# Side-chain changes in a minibinder designed against ribonuclease VapC

The target is ribonuclease VapC from Spartobacteria, with the sequence: MAILVDTGALELLRRRSKRIETLAVRYFPPVICSHVAAEFLYGQALAKVSATAAMTAREFLESFEILQPGIQTSSIYARLRVELKERGVTLPDPDYWIAAHAIEERLPLATTDRHFEMISELDLHLLKP

The starting design is an 84-residue minibinder with the sequence: MKERIEKIKKLLDKIEELLEELKDSGLWDEFGDEDDLEDIEYYKNEVKKYLDNKDEFTEELRINIGYLGLFVFRLRMALSEAKQ

Folding the sequences together gives this model.
Amino acid sequence: MAILVDTGALELLRRRSKRIETLAVRYFPPVICSHVAAEFLYGQALAKVSATAAMTAREFLESFEILQPGIQTSSIYARLRVELKERGVTLPDPDYWIAAHAIEERLPLATTDRHFEMISELDLHLLKP
Amino acid sequence: MKERIEKIKKLLDKIEELLEELKDSGLWDEFGDEDDLEDIEYYKNEVKKYLDNKDEFTEELRINIGYLGLFVFRLRMALSEAKQ
């Protein structure tokens, strides 16, 4: 059992928000994917955080299992993107990868991003920022 | 089963390591709510009982392991921030 968290849910976990902590306990362990890790580190770099804060952020990310995309993940990504395009919907590219990981691994997804409501096959746990 | 037991042992080892570091750093009294440290001890003991007695792996035990995992996060963050 596990739960996939996106960047928004990861920030809530870092800030000890009770709602995401409850999910992380119930569905232990929380996991991320490479795209979430990259987004998190990008935000740190944009904010020009101190070297010590950057080390703290890296140590935080290293406490998670980080899912890597493969050919199956890519196949699901492609299917999702076509299905949504046929409905006139385009999501940010990382959202397709995050959803593909959740579907591939059959994980619930914790997120602050309402875009994922467009993907009905997700076991979605929508959180307020 | 042996994989699960090994993961639980590693979790217990990690929490013990972090608690000792918290104590050595002088942050013991400043960590979280006062009840958090009592909760950690409770969950540690429940998980140790499972390892010692080879009891049935229940949903309650899974939740206890989840709390230990959450406390590992909290301890790592507190100790990392103190080094800043």

All structures and effects on binding described here are computed by a predictive model, and none has been measured at the bench.

1. In the starting design, aspartate 36 changes to glutamate, arginine 74 to glutamate and arginine 76 to glutamine, a combination predicted to be harmful. Binder Arg74 originally forms a salt bridge with target Glu21 beside the like-charged Arg16, Arg76 rests on target Ser63, and Asp36 has no steady contact. The variant cannot be placed reliably. Repulsion between the new Glu74 and target Glu21 is one possible cause.

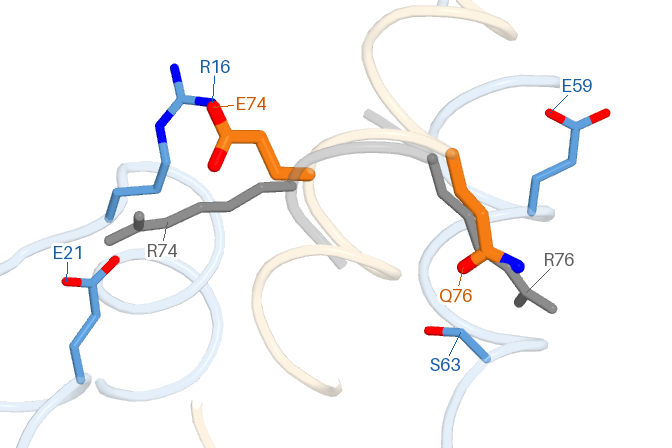
Arginine 74 to glutamate and arginine 76 to glutamine, with old side chains in gray, new ones in orange, and target Arg16, Glu21, Glu59 and Ser63 in blue. Each close-up shows one of several predicted models, with close polar atoms joined by dashes; the description keeps to bonds found in a majority of the models.

2. Changing binder glutamate 59 to valine, isoleucine 63 to glutamine and glutamine 84 to lysine makes the modelled interface deteriorate. Of the original residues, only the terminal Gln84 is well engaged, touching target Thr52 and hydrogen bonding to Thr56; Ile63 merely grazes target Val25 and Arg26. No dependable complex emerges, so the contacts cannot show which change is responsible.

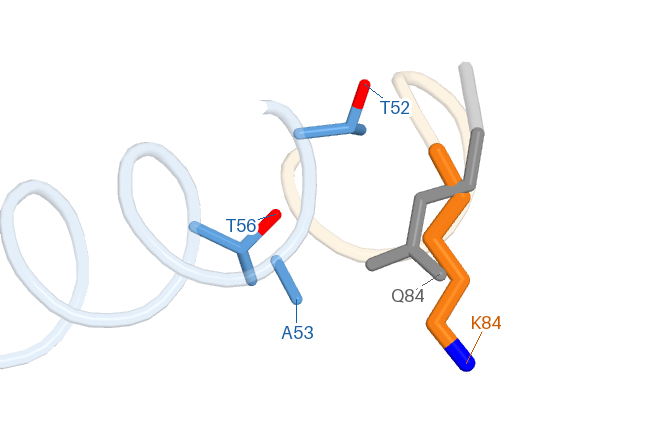
Glutamine 84 to lysine, beside target Thr52, Ala53 and Thr56.

3. Isoleucine 65 to leucine, phenylalanine 73 to histidine and arginine 76 to methionine are together predicted to be harmful. Beforehand, Ile65 meets target Phe28, Arg76 meets target Ser63, and Phe73 occupies a largely nonpolar patch of target Leu13, Pro30, Ser63 and Phe64. The more polar histidine probably suits that patch poorly, although the variant's position is too uncertain to confirm this.

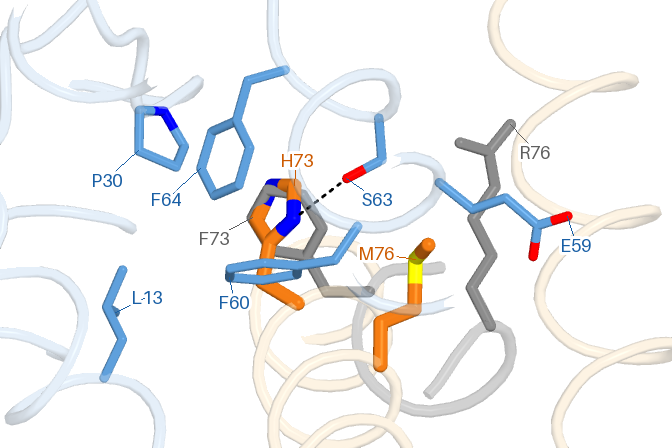
Phenylalanine 73 to histidine and arginine 76 to methionine, near target Leu13, Pro30, Ser63 and Phe64.

4. Glycine 32 to tyrosine and leucine 70 to tryptophan are predicted to be harmless but bring no advantage, so the starting design remains the current lead. Loop position 32 makes no steady contact either way. Leu70 lies against target Glu21 and Val25; tryptophan also reaches Leu13 and Ala24 and hydrogen bonds to Glu21. Elsewhere, binder Glu81 gains a salt bridge to target Arg16, while Arg74 loses its bridge to Glu21 and Ile65 leaves target Phe28. Gains and losses appear to cancel.

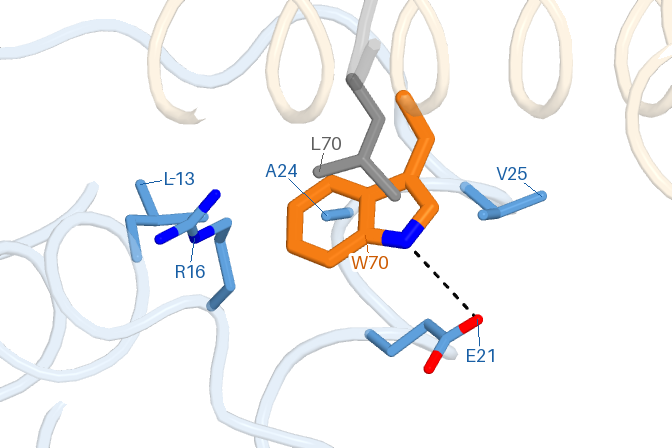
Leucine 70 to tryptophan, among target Leu13, Glu21, Ala24 and Val25.

5. With arginine 62 to methionine, glycine 69 to serine and arginine 74 to glutamine, the modelled interface deteriorates. In the current lead, Arg62 touches target Met1 and Gly69 just reaches target Phe28. A neutral Gln74 would relieve repulsion from target Arg16 but also forfeit the salt bridge to Glu21. The model finds no convincing arrangement, leaving the cause unresolved.

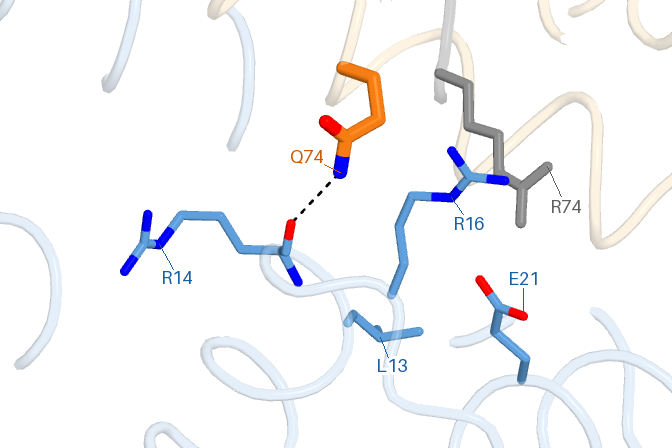
Arginine 74 to glutamine, with target Leu13, Arg14, Arg16 and Glu21.

6. Tyrosine 67 to histidine and arginine 74 to tyrosine are predicted to be helpful, and both pass into the current lead. His67 keeps the contact with target Val25. Tyr74 lies against target Arg16 and Glu21 and hydrogen bonds to the latter, plausibly satisfying the acid without setting one positive charge beside another. Binder Leu70, Met77 and Glu81 gain contacts with target Ala24, Arg14 and Thr56 respectively, while Ile65 leaves Phe28. Neither change is tested alone, so the credit is shared.

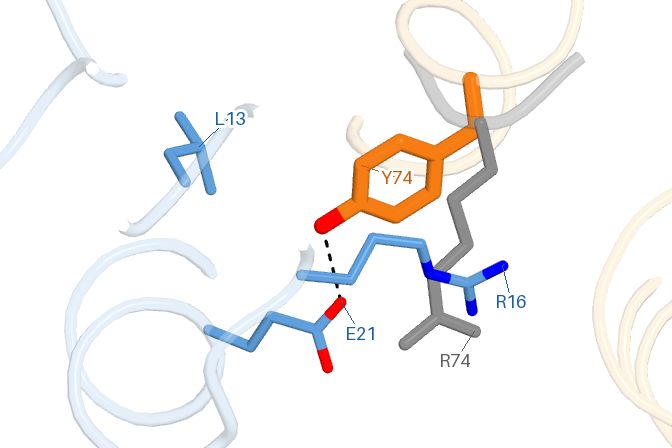
Arginine 74 to tyrosine, facing target Leu13, Arg16 and Glu21.

7. Isoleucine 63 to phenylalanine and glycine 66 to lysine are predicted to be very harmful. Ile63 sits against target Val25 in the current lead, and Gly66 skims target Val25 and Phe28. The variant has no trustworthy placement. Glycine may allow a close approach to this nonpolar surface that a long side chain would obstruct, and the added bulk at 63 could contribute.

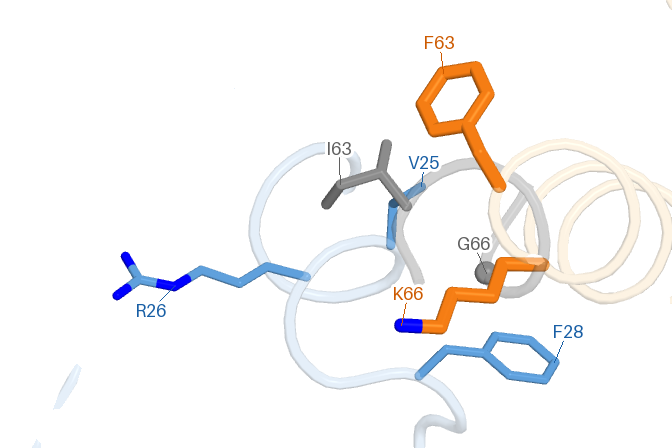
Glycine 66 to lysine and isoleucine 63 to phenylalanine, near target Val25, Arg26 and Phe28.

8. When arginine 76 changes to phenylalanine and glutamate 81 to leucine, the modelled interface deteriorates. Position 76 trades target Ser63 for Glu59 and Phe60, and position 81 loses target Thr56. The hydrogen bond from binder Ser80 to target Glu59 also disappears, as does the contact of Gln84 with target Thr52. These hydrophobic replacements seem a poor match for their partly polar surroundings.

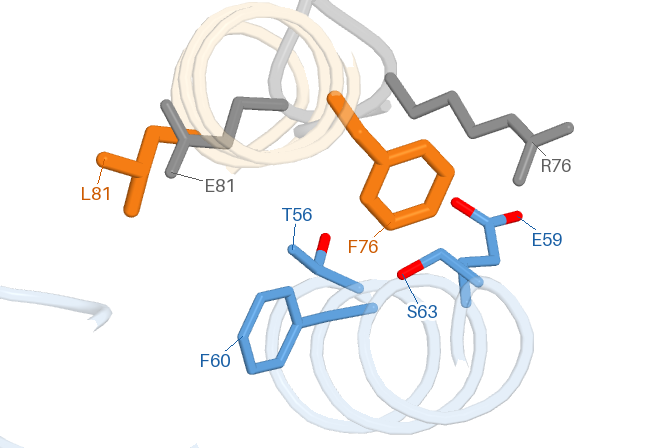
Arginine 76 to phenylalanine and glutamate 81 to leucine, with target Thr56, Glu59, Phe60 and Ser63.

9. Aspartate 36 to glutamate, glycine 69 to alanine and glutamate 81 to glutamine leave the modelled interface about as good as before and are not retained. Glu36 preserves the salt bridge that Asp36 now makes with target Arg16, and Gln81 stays on target Thr56. Ala69, Leu70 and Phe73 all settle against target Phe28, but losses elsewhere, including the hydrogen bond from Tyr74 to target Glu21, may offset that packing.

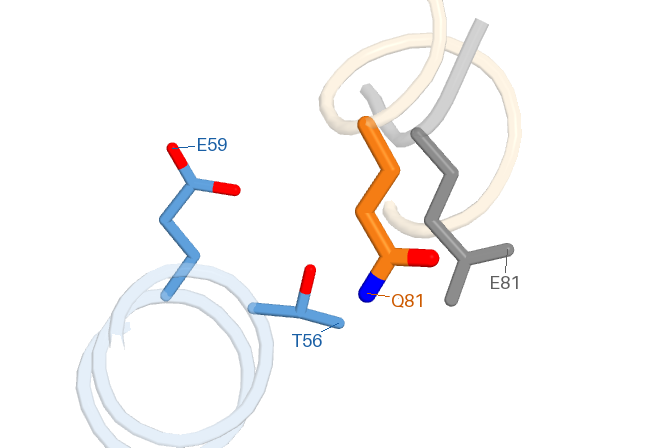
Glutamate 81 to glutamine near target Thr56 and Glu59, with the earlier binder superimposed on the new pose.

10. Glycine 32 to alanine, phenylalanine 71 to isoleucine and tyrosine 74 to phenylalanine are predicted to be harmful. Positions 32 and 71 lose their faint contact with target Arg16. Phe74 lies on target Leu13 and Arg16 but lacks the hydroxyl that bonds to Glu21, which suggests that a ring alone is insufficient. Binder Leu70 also leaves target Val25, and Arg62 loses a hydrogen bond to the backbone of target Arg26.

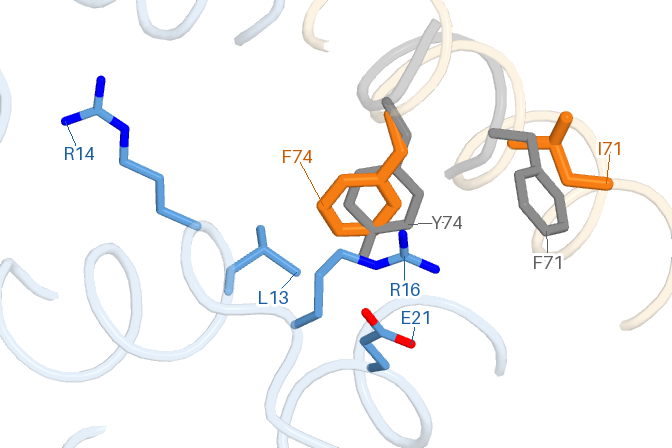
Tyrosine 74 to phenylalanine and phenylalanine 71 to isoleucine, beside target Leu13, Arg16 and Glu21.

11. After arginine 62 to leucine, isoleucine 63 to leucine and glycine 66 to phenylalanine, the modelled interface deteriorates sharply. The binder no longer docks with any certainty. Leucine cannot reproduce the hydrogen bond from Arg62 to the backbone of target Arg26, and a ring at 66 may crowd target Val25 and Phe28. Crowding would agree with trial 7, though neither trial isolates position 66.

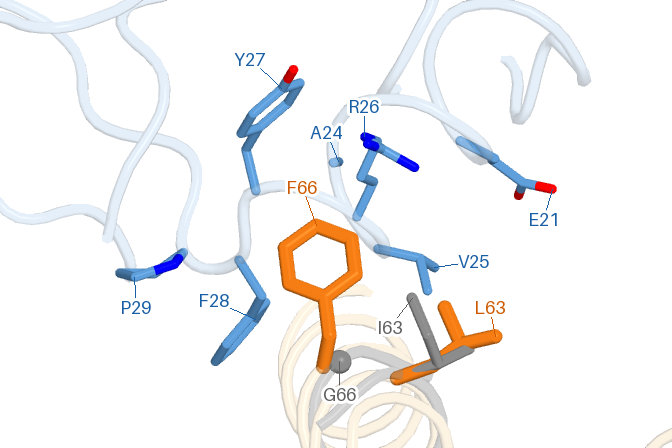
Glycine 66 to phenylalanine and isoleucine 63 to leucine near target Val25, Arg26 and Phe28, with the variant superimposed on the earlier pose.

12. Tyrosine 74 to glutamine and glutamine 84 to leucine are predicted to be harmful. Gln74 still touches target Arg16 and hydrogen bonds to Glu21, but no longer packs against that glutamate, so the bond alone may not replace tyrosine. Leu84 leaves target Thr52 and only brushes Ala53. The salt bridge from binder Asp36 to Arg16 is also lost, along with the contacts of Ile63 with target Val25 and Leu70 with target Ala24.

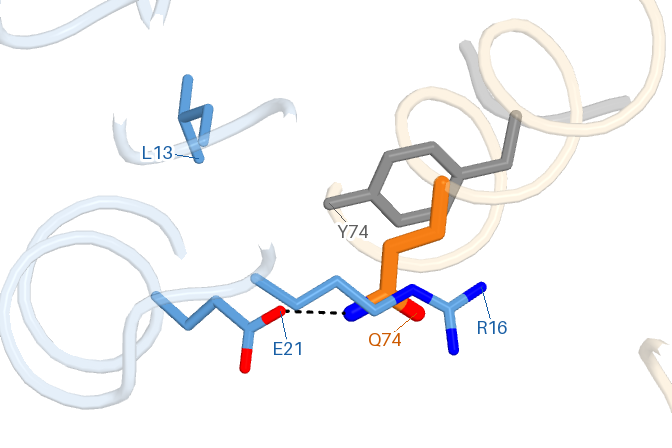
Tyrosine 74 to glutamine, with target Leu13, Arg16 and Glu21.

13. With leucine 12 to isoleucine, arginine 62 to phenylalanine and phenylalanine 73 to isoleucine, the modelled interface improves, and all three changes enter the current lead. Position 12 has no steady target contact. Phe62 stays on target Met1 without the bond to Arg26, and Ile73 exchanges target Pro30 for Phe60 while keeping Ser63 and Phe64. Binder Arg76 moves from Ser63 into a salt bridge with target Glu59, which loses its bond to binder Ser80. The smaller residue at 73 may let the helix seat better, but its share is unknown.

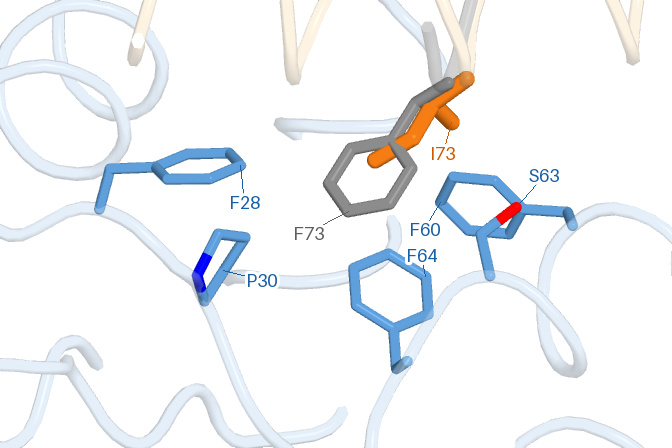
Phenylalanine 73 to isoleucine, among target Pro30, Phe60, Ser63 and Phe64.

14. Isoleucine 63 to phenylalanine, tyrosine 74 to histidine and methionine 77 to phenylalanine are predicted to be strongly harmful. His74 keeps the hydrogen bond to target Glu21, and Phe77 retains target Phe60 while adding Arg14. However, Phe63 scarcely reaches target Val25, and binder Leu70 comes away from both Ala24 and Val25. The new phenyl rings may displace the helix from this nonpolar patch.

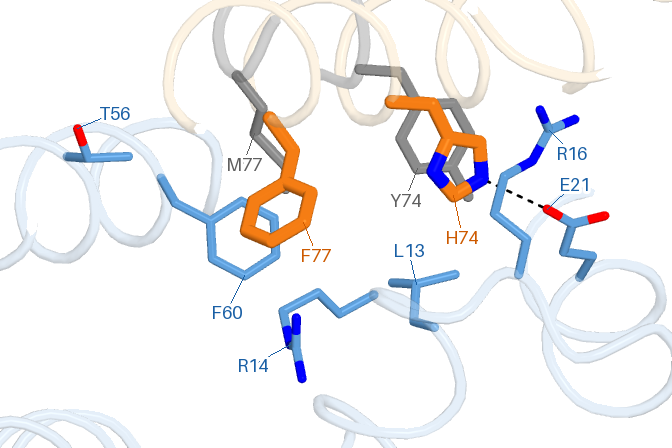
Tyrosine 74 to histidine and methionine 77 to phenylalanine, near target Arg14, Arg16, Glu21 and Phe60.

15. Changing tyrosine 74 to leucine, arginine 76 to leucine and glutamine 84 to histidine causes the modelled interface to deteriorate. Leu74 meets target Leu13 and Arg16, Leu76 meets target Glu59 and Phe60, and position 84 shifts from target Thr52 to Val49. The leucines give up the hydrogen bond to target Glu21 and the salt bridge to Glu59, a likely cost. Binder Lys14 pairs with Glu59 instead, but binder Glu17 brings a like charge close to it.

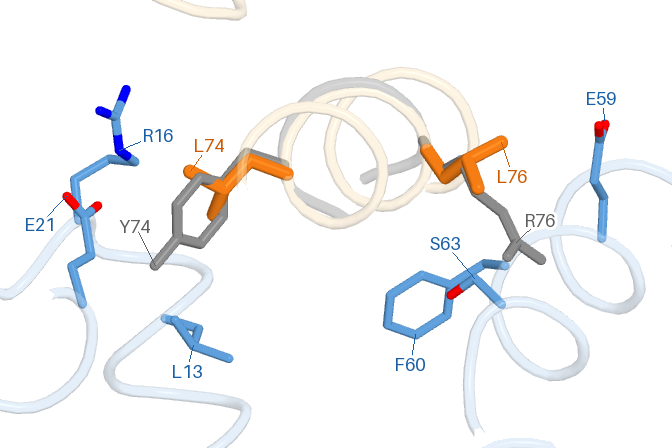
Arginine 76 to leucine and tyrosine 74 to leucine near target Arg16, Glu21, Glu59 and Phe60, with the earlier binder superimposed on the new pose.

16. Lysine 49 to aspartate, isoleucine 63 to leucine and serine 80 to phenylalanine are predicted to be helpful, and the variant becomes the current lead. Position 49 makes no steady contact, and Leu63 remains on target Val25. Phe80 gives up serine's hydrogen bond to target Thr56 but covers Met55 as well as Thr56 and Glu59. Binder Arg76 gains a hydrogen bond to target Ser63, and Met77 reaches Glu59. Broader packing at 80 is a reasonable explanation, though it is not tested separately.

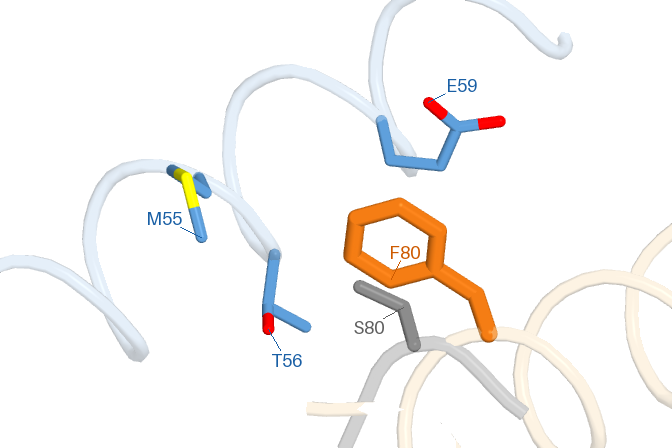
Serine 80 to phenylalanine, against target Met55, Thr56 and Glu59.

17. Isoleucine 15 to alanine, aspartate 24 to glutamate and leucine 61 to glutamate make the modelled interface deteriorate. None of these binder positions steadily touches the target before or after, so direct contacts do not explain the result. Removing large hydrophobic side chains may loosen the binder's own fold. That would fit the separation of Asp36, Leu63 and Leu70 from target Arg16, Val25 and Ala24 respectively.

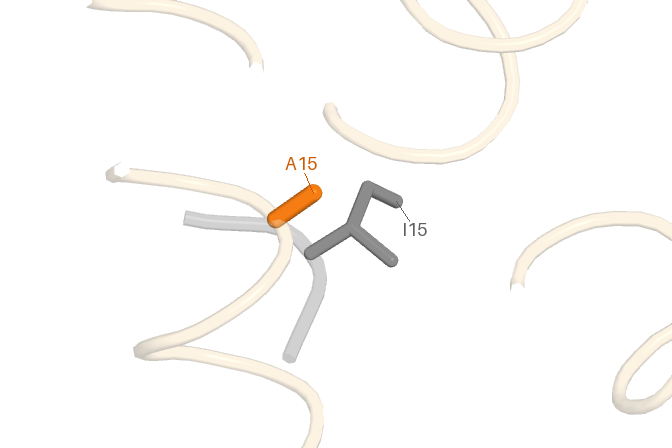
Isoleucine 15 to alanine, with no target residue near enough to draw.

18. Phenylalanine 62 to glutamate, leucine 63 to tyrosine and arginine 76 to asparagine are predicted to be severely harmful. Tyr63 keeps target Val25, but Glu62 abandons target Met1. Asn76, short and neutral, loses both the salt bridge to target Glu59 and the hydrogen bond to Ser63. Binder Leu70 and Met77 also shed contacts, suggesting that the helix loosens along much of its length.

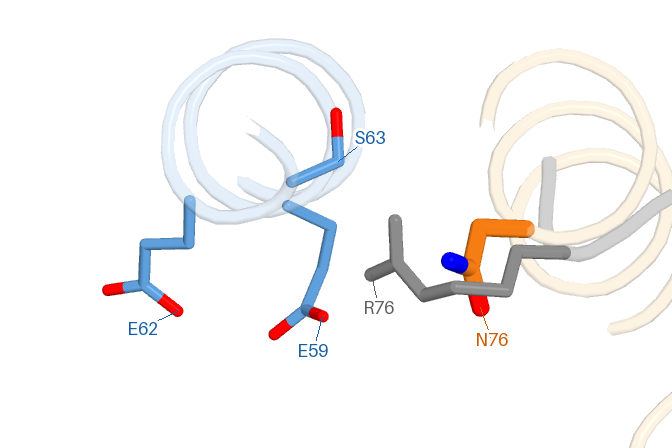
Arginine 76 to asparagine, beside target Glu59, Glu62 and Ser63.

19. With leucine 63 to proline, phenylalanine 80 to glutamate and glutamate 81 to aspartate, the modelled interface deteriorates greatly. Pro63 hardly meets target Val25, and proline tends to disrupt helices. Glu80 loses target Thr56 and places a negative charge beside target Glu59, while the shorter Asp81 only grazes Thr52 and Thr56. Binder Asp36 also loses its salt bridge, and Arg76 its hydrogen bond. Distortion and repulsion may both contribute.

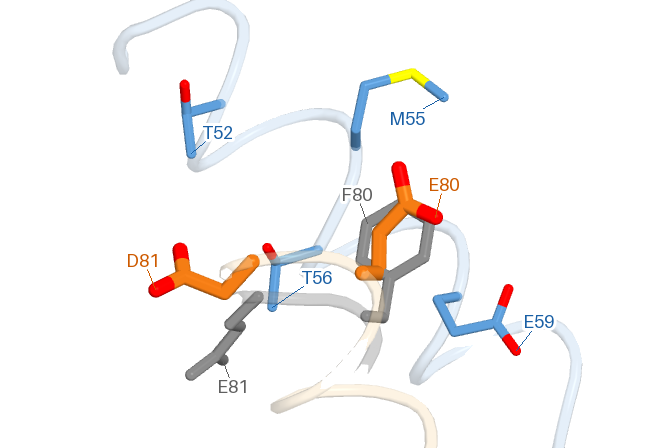
Phenylalanine 80 to glutamate and glutamate 81 to aspartate, with target Thr52, Met55, Thr56 and Glu59.

The best design overall is that of trial 16, which also carries the changes from trials 6 and 13. Its interface is modelled with confidence and is predicted to be far better than that of the starting design.

Its sequence is: MKERIEKIKKLIDKIEELLEELKDSGLWDEFGDEDDLEDIEYYKNEVKDYLDNKDEFTEELFLNIGHLGLFVIYLRMALFEAKQ

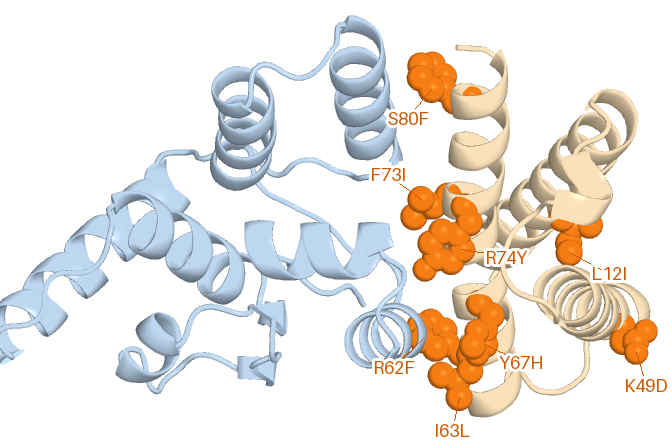
The whole final complex, with the target in pale blue, the binder in pale orange and side chains that differ from the start as orange spheres.

Against this target, the predictions favor a binder whose third helix presents a mostly nonpolar face. Binder Phe62 covers target Met1, Leu63 and His67 meet target Val25, and Leu70 spans target Glu21, Ala24, Val25, Phe28 and Pro30. Further along, the branched Ile73 fits against target Phe60, Ser63 and Phe64, the flexible Met77 lies on target Thr56, Glu59 and Phe60, and the aromatic Phe80 extends the surface to target Met55.

They also favor specific partners for the target's charges: an acid at binder position 36 for Arg16, a tyrosine at 74 offering both a ring and a hydroxyl between Arg16 and Glu21, and an arginine at 76 for Glu59 and nearby Ser63. Polar residues at binder positions 81 and 84 suit target Thr56 and Thr52.

The predictions disfavor large side chains at binder position 66, aromatic residues or proline at 63, acids at 62 or 80, replacement of Tyr74 or Arg76, and loss of hydrophobic bulk at 15 and 61. Each of these preferences is inferred from changes made in combination.